User: The target is acylphosphatase from Shewanella amazonensis: MRRVLIRVKGKVQGVCFRRFALERARELGVTGYVTNMDDGSVQILAQGSAPLVEKLIDWCWEGSPAASVNAVEVNEDEADEIYLDFSITQS

The starting design is an 87-residue minibinder: MSLVEQFLAVAAQVAETVREFAEGSGESLEELLRRRKRLQERRAELWLEIVQRQAAREGLSVEDYLERRMRESPSYVEGVLEAAAAQ

Predicted structure:
């Protein structure tokens, strides 16, 4: 089980990034959330098997059709909360 | 090539640049980053053109069209592309 906080930077808000992230996470079976941040970035908490979490990270570099992704920063998360689904949240 | 075919080809190239970061390519890193930026910009241009045409066919603003499509399906991009390809 791997749990990461992902910060996606670039032109990533107002481009449906969160909806695409939701769809991709559900296809993979990765749980957690996606939210817009005040600085214009998108934050994803991703929880799942290491290979599936890695595939979601790879997708973040691709982005939604209108996005321009400049950076994807990944940090291991030590929280013990368990997520049973993937959702779009307010930050 | 149709707009949909052009979009799909460019989107595939964007996805390939992710693999090229991990596995390498015949380009310098700077050349790869410049090519990726151009590809992402072209993808956005093609997407917006497709959406603008589809919204116009339905008599909607782009914003209203996209909002409706997102309400109808989580995979709304496929629906938009299918509708455009049927034209």

Where do they meet?

Model: The site centres on the target's Gly63 to Ala67 loop, flanked by Trp61 and Glu62 on a helix and Ser68 to Asn70 on a strand. Binder helices 1 and 2 cover this stretch, while helices 3 and 4 lie against the target's Cys16, Arg19 and Phe20. Every structure and outcome here comes from prediction, not measurement.

User: What happens when the binder's Arg36 goes to Asp?

Model: This candidate scores far below the start. From helix 2, Arg36 hydrogen-bonds to the backbone of the target's Trp61 and Val69 and rests against Trp61. With Asp, no reliable binding arrangement emerges, plausibly because a short acid cannot donate those bonds. Arg stays.

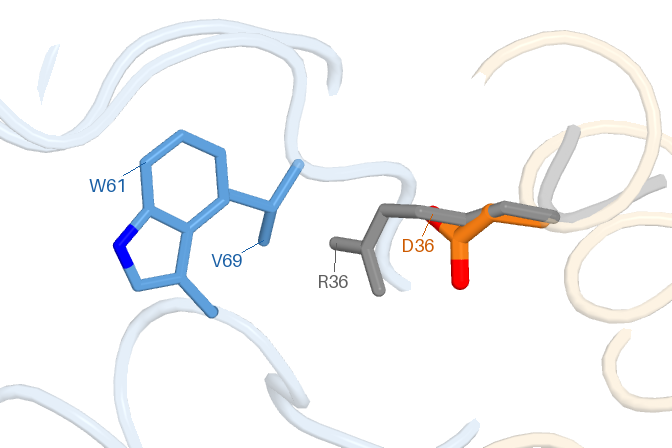
Arg36 to Asp laid onto the earlier pose, with the old side chain gray, the new one orange and target residues Trp61 and Val69 blue. Here and below, any dashes link polar atoms that lie close in one sampled model; the discussion ignores those that don't recur across predictions.

User: And the binder's Arg43 to Val?

Model: Predicted affinity decreases sharply. Arg43, also on helix 2, hydrogen-bonds to the target backbone at Glu62, Ser64, Pro65 and Ala67, and lies against Pro65. Val has neither the reach nor the polar groups for this, which may be why the complex becomes uncertain. The start remains the best design so far.

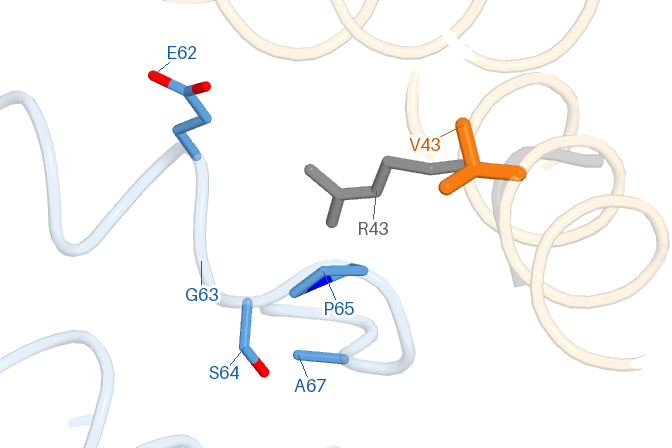
Arg43 to Val on the earlier pose, with target residues Glu62 to Pro65 and Ala67.

User: What about Ser75 to Asp?

Model: It comes out about level in the prediction and is not kept. Ser75, in a binder loop, only grazes the target's Glu23, and Asp makes no lasting contact, so there seems little to lose or gain.

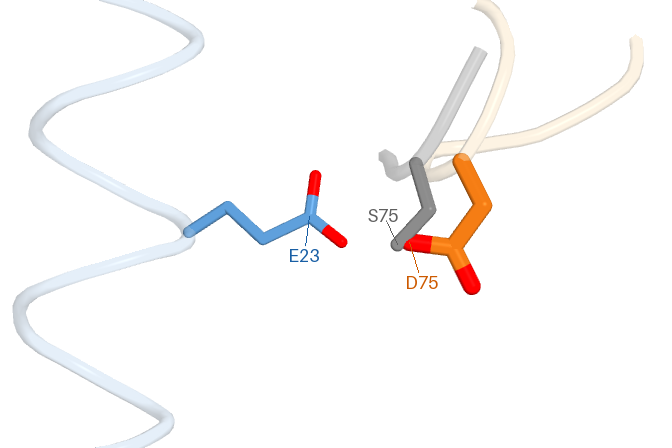
Ser75 to Asp beside the target's Glu23.

User: How does Ala44 to Arg fare?

Model: Predicted affinity is essentially unchanged. Ala44 on helix 2 sits against the target's Ala66. Arg keeps that contact and adds a hydrogen bond to the Ala66 backbone, but brings its positive charge near the target's Lys11. The two effects may cancel, and Ala stays.

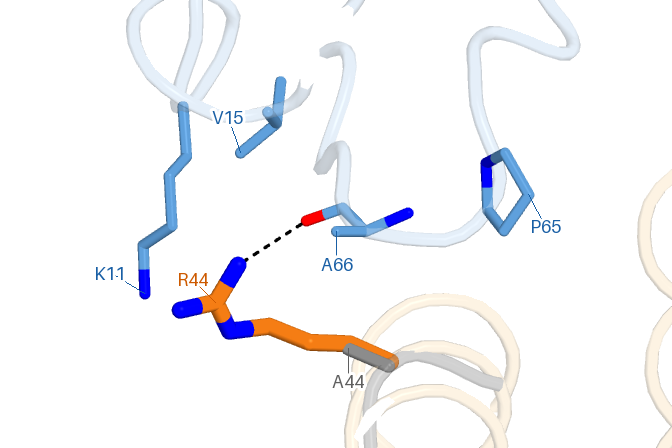
Ala44 to Arg with the target's Lys11, Val15, Pro65 and Ala66.

User: What does Trp47 to Ile do?

Model: The candidate scores about the same as the start. Trp47 on helix 2 leans on the target's Pro65, whereas Ile meets the target's Leu84, with the binder docked differently. A similar outcome therefore need not mean a similar interface. Trp is retained.

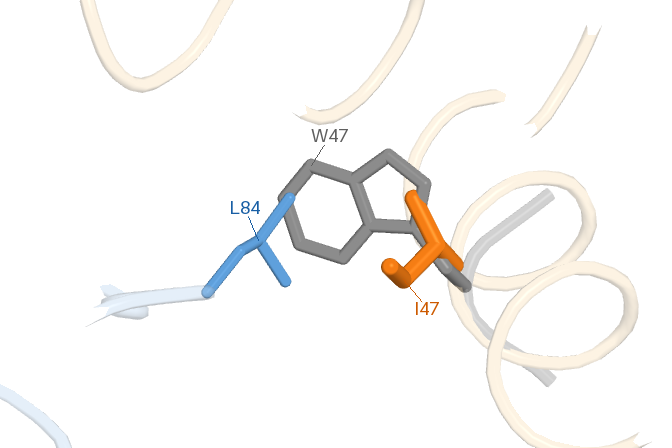
Trp47 to Ile near the target's Leu84, with the old binder laid onto the new pose.

User: And Arg36 to Glu?

Model: It comes out far behind in the prediction, with no dependable placement on the target. Glu is longer than Asp but still cannot donate hydrogen bonds to the backbone of the target's Trp61 and Val69. Carbonyl oxygens there would probably repel either acid, and the start stands.

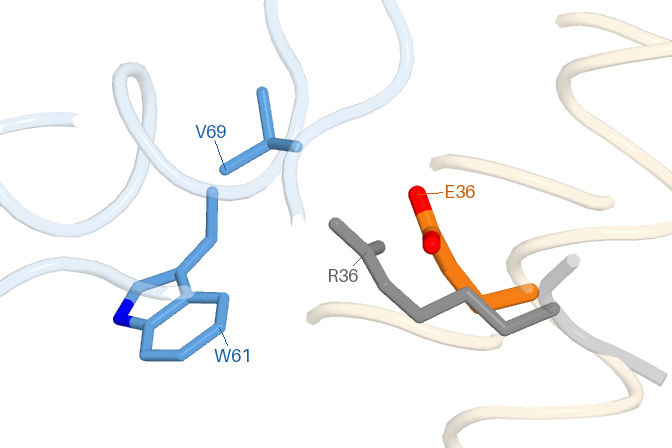
Arg36 to Glu on the earlier pose, with the target's Trp61 and Val69.

User: What comes of Leu33 to Met?

Model: Predicted affinity increases, making this the best design so far. Leu33 on helix 2 has no consistent contact with the target, while Met settles against the target's Asn70. Its longer, unbranched side chain likely reaches a strand that Leu cannot. Met33 is carried forward.

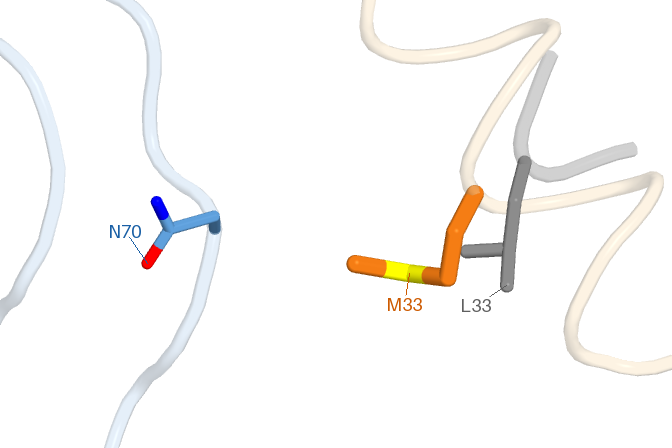
Leu33 to Met beside the target's Asn70.

User: On that background, what about Arg36 to Leu?

Model: This scores below the Met33 design and is set aside. The bonds from Arg36 to the target's Trp61 and Val69 disappear, and Leu only brushes Trp61. The binder's Met33 now touches that tryptophan, and its Gln40 bonds to the target backbone at Trp61 and Glu62, apparently without making up the loss. The setback is milder than with the acids, perhaps because Leu is uncharged.

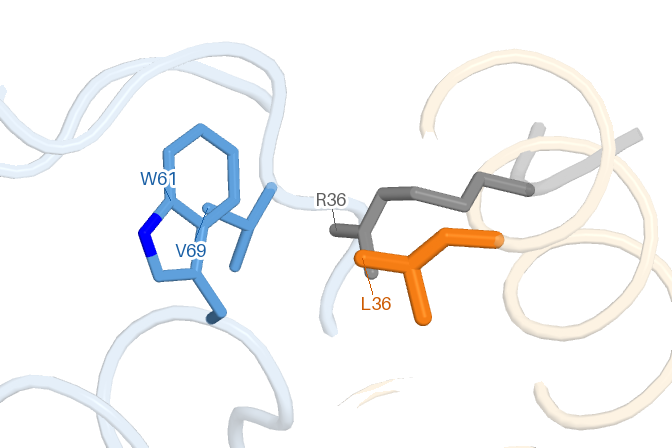
Arg36 to Leu with the target's Trp61 and Val69.

User: How about Val77 to Leu?

Model: It comes out ahead in the prediction. Both residues, on helix 4, press against the target's Phe20, and the binder's Tyr76 now also meets the target's Arg19. The larger hydrophobic side chain may fit the aromatic ring better and adjust how the helix sits. Leu77 joins Met33 in the best design so far.

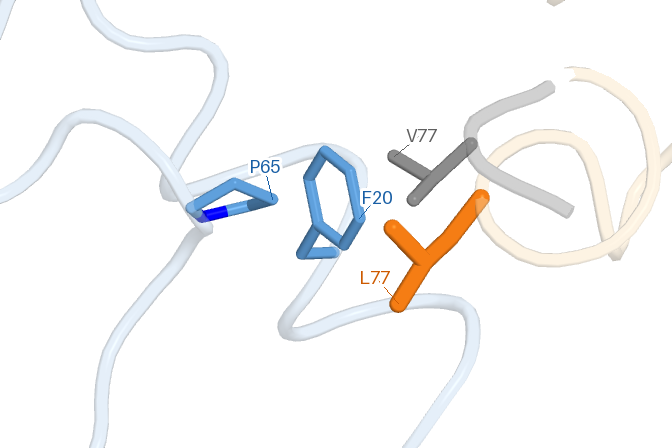
Val77 to Leu with the target's Phe20 and Pro65.

User: What happens with Gln40 to Trp?

Model: Predicted affinity decreases steeply. Gln40 lies between the binder's Arg36 and Arg43, touching the target's Ser68 and hydrogen-bonding to the backbone of its Val69. Trp yields no trustworthy complex, probably because its bulky ring cannot reproduce that bond in the space available. Gln stays.

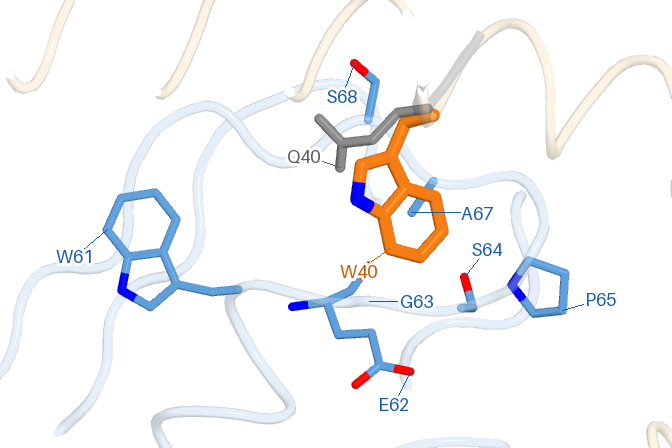
Gln40 to Trp on the earlier pose, with target residues Trp61 to Pro65, Ala67 and Ser68.

User: And Arg43 to Phe?

Model: The candidate falls far behind in the prediction and is dropped. Phe is large, but its ring cannot replace the hydrogen bonds from Arg43 to the backbone around the target's Pro65, and the binder finds no convincing position. Bulk alone seems insufficient here.

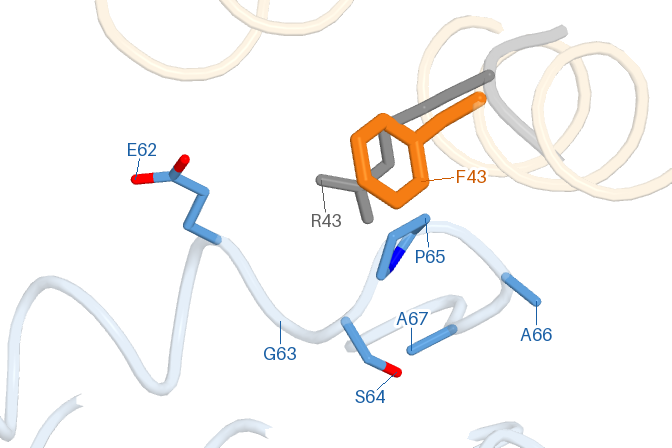
Arg43 to Phe on the earlier pose, with target residues Glu62 to Ala67.

User: What does Met70 to Tyr change?

Model: Predicted affinity holds about steady. Met70 on helix 3 touches the target's Cys16 and Arg19, and its backbone hydrogen-bonds to Arg19. Tyr keeps only the packing against Arg19, so the other contacts may be dispensable, or the ring may offset them. Met is retained.

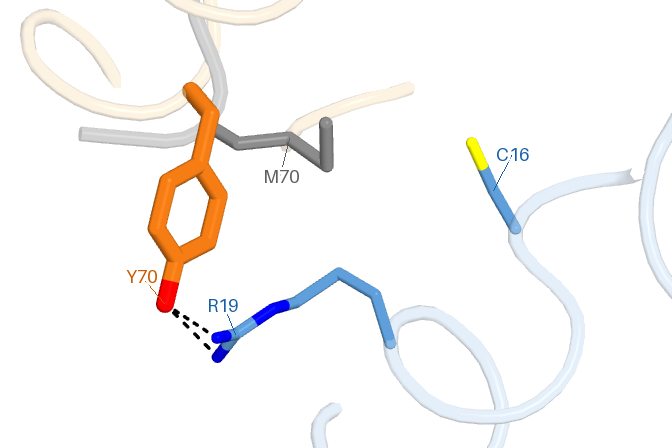
Met70 to Tyr with the target's Cys16 and Arg19.

User: How does Gln40 to Ser do?

Model: It scores far below the best design so far. Ser still touches the target's Ser68 but loses the bond to Val69, and the binder's Met70 parts from the target's Cys16. Although polar, Ser is probably too short to reach the strand's backbone, and it is not kept.

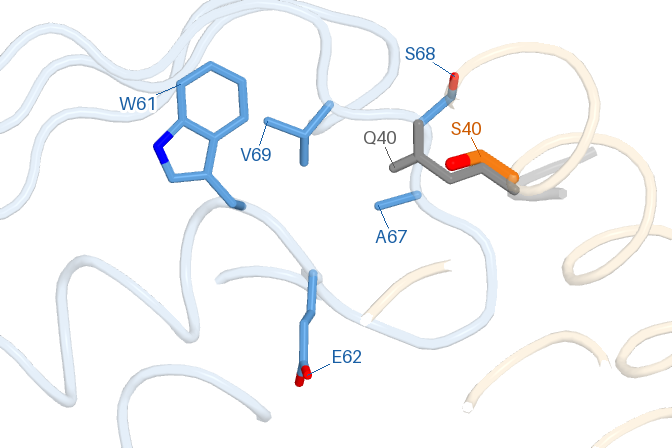
Gln40 to Ser with the target's Trp61, Glu62 and Ala67 to Val69.

User: What about Val18 to Trp?

Model: There is a large decrease in predicted affinity, so Val stays. Val18 on helix 1 nestles among the target's Asp58, Trp61 and Glu62, and the replacement reaches only Trp61. The binder's Val14 and Phe21 lose their respective contacts with Glu62 and Trp61, and its Met70 loses the bond to the target's Arg19. An oversized side chain may be pushing the surfaces apart.

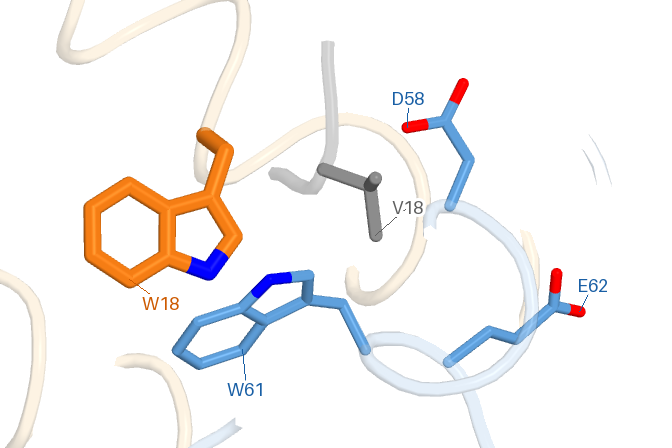
Val18 to Trp with the target's Asp58, Trp61 and Glu62.

User: And Gln40 to Leu?

Model: This substitution comes out behind in the prediction and is left out. Leu only skims the target's Glu62, Ala67, Ser68 and Val69, with no hydrogen bond. On binder helix 1, Ala15 replaces Val14 and Val18 against Glu62, and Phe21 leaves the target's Trp61. Since Leu is close to Gln in size, the missing amide is the likely cause.

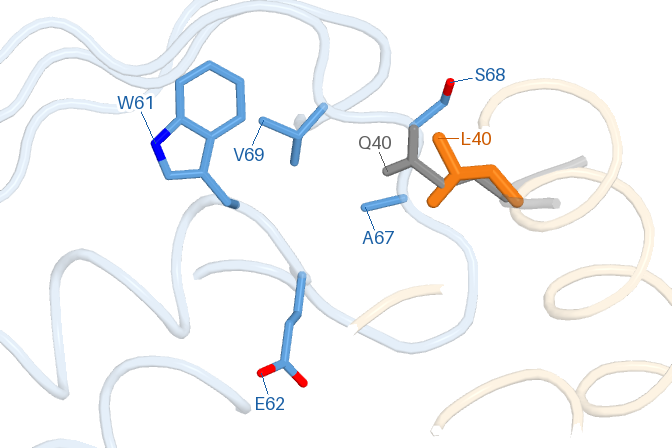
Gln40 to Leu with the target's Trp61, Glu62 and Ala67 to Val69.

User: What is the effect of Pro74 to Arg?

Model: Predicted affinity decreases, and Pro stays. Either residue in this binder loop makes only glancing contact with the target's Glu23, so the contacts do not explain the result. Proline's rigidity may help shape the loop.

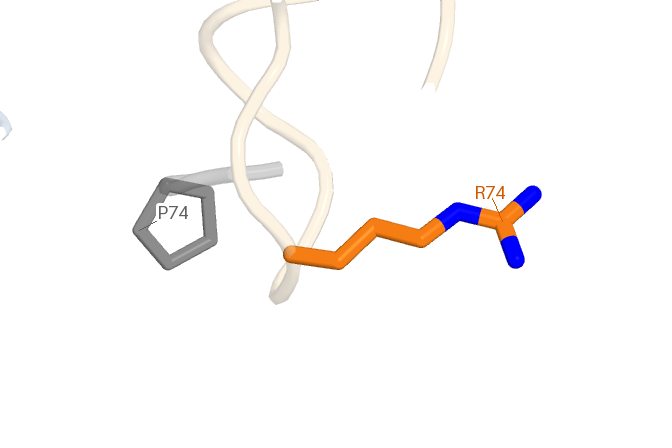
Pro74 to Arg, with the old binder laid onto the new pose and no target residue close enough to draw.

User: How about Phe21 to Gln?

Model: It scores roughly level with the best design so far and is not adopted. Phe21 on helix 1 rests on the target's Trp61, which Gln scarcely reaches. The binder's Met33 shifts from the target's Asn70 to Trp61, and its Arg36 loses its bonds to the target backbone. New hydrogen bonds, from binder Lys37 to Asn70 and from binder Gln40 to the Trp61 backbone, may compensate.

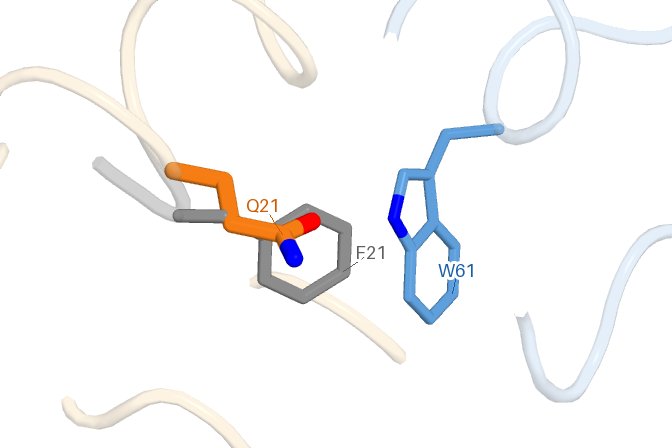
Phe21 to Gln beside the target's Trp61.

User: What happens with Tyr76 to Leu?

Model: The candidate comes out far ahead in the prediction. Tyr76 on helix 4 lies against the target's Arg19 and Phe20. Leu keeps both, adds the target's Cys16, and hydrogen-bonds through its own backbone to the target's Glu23. Elsewhere in the binder, the Ser73 backbone gains a bond to Arg19, while Met70 leaves Cys16 and the Ser75 backbone gives up its bond to Glu23. The smaller side chain may let this segment seat more snugly. Leu76 is carried forward.

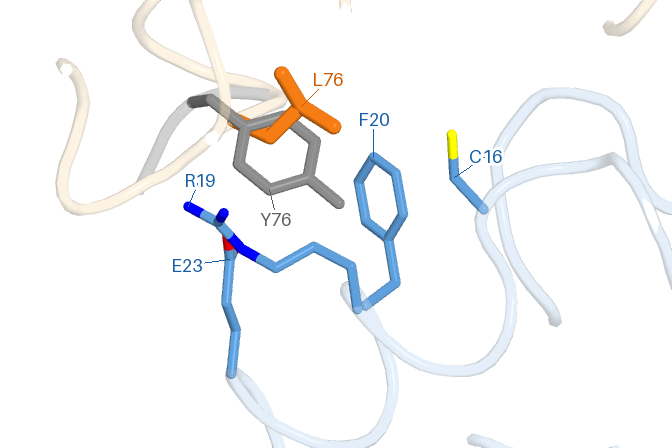
Tyr76 to Leu with the target's Cys16, Arg19, Phe20 and Glu23.

User: And Arg43 to Gln?

Model: It scores far below the Leu76 design, with no well-defined complex. Gln can donate hydrogen bonds, but it is shorter and uncharged, and probably cannot span the target backbone from Glu62 to Ala67 as arginine's guanidinium group does. Arg43 stays.

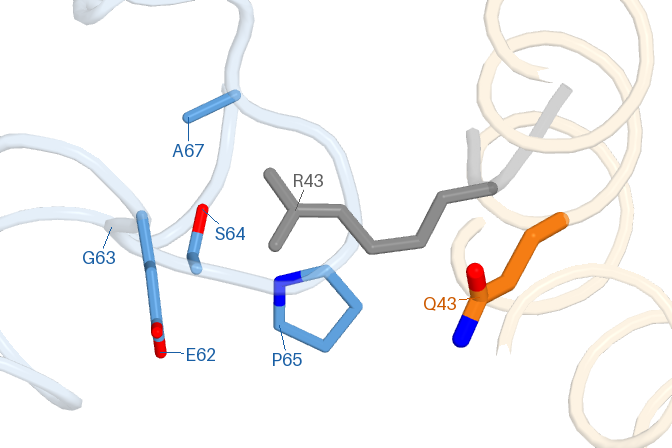
Arg43 to Gln on the earlier pose, with target residues Glu62 to Pro65 and Ala67.

User: Which design is best overall?

Model: The one combining Leu33 to Met, Tyr76 to Leu and Val77 to Leu. It scores far above the start, and its interface is predicted with confidence. Its sequence is: MSLVEQFLAVAAQVAETVREFAEGSGESLEELMRRRKRLQERRAELWLEIVQRQAAREGLSVEDYLERRMRESPSLLEGVLEAAAAQ

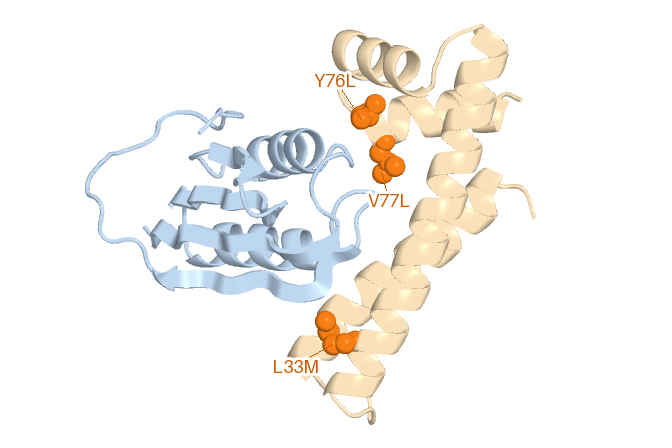
The whole final complex, with the target pale blue, the binder pale orange and the side chains of Met33, Leu76 and Leu77 as orange spheres.

User: So what does this target want from a binder?

Model: The predictions favor long hydrogen-bonding side chains on binder helix 2 that reach the target's backbone: Arg43 for the loop around Pro65, Gln40 for Val69, and Arg36 for Trp61 and Val69. Every replacement tried at these positions lowers predicted affinity.

Around that core, they favor medium-sized hydrophobic residues: binder Met33 against the target's Asn70, Leu76 against its Cys16, Arg19 and Phe20, and Leu77 against its Phe20. Compact Val18 suits the target helix at Trp61, and Pro is preferred over Arg at binder position 74. Binder positions 21, 44, 47, 70 and 75 each tolerate the substitution tried, though sometimes with a rearranged interface.

Above all, the predictions argue against acids at binder position 36, much shorter or bulkier residues at 40, a large ring at 18, and giving up arginine at 43.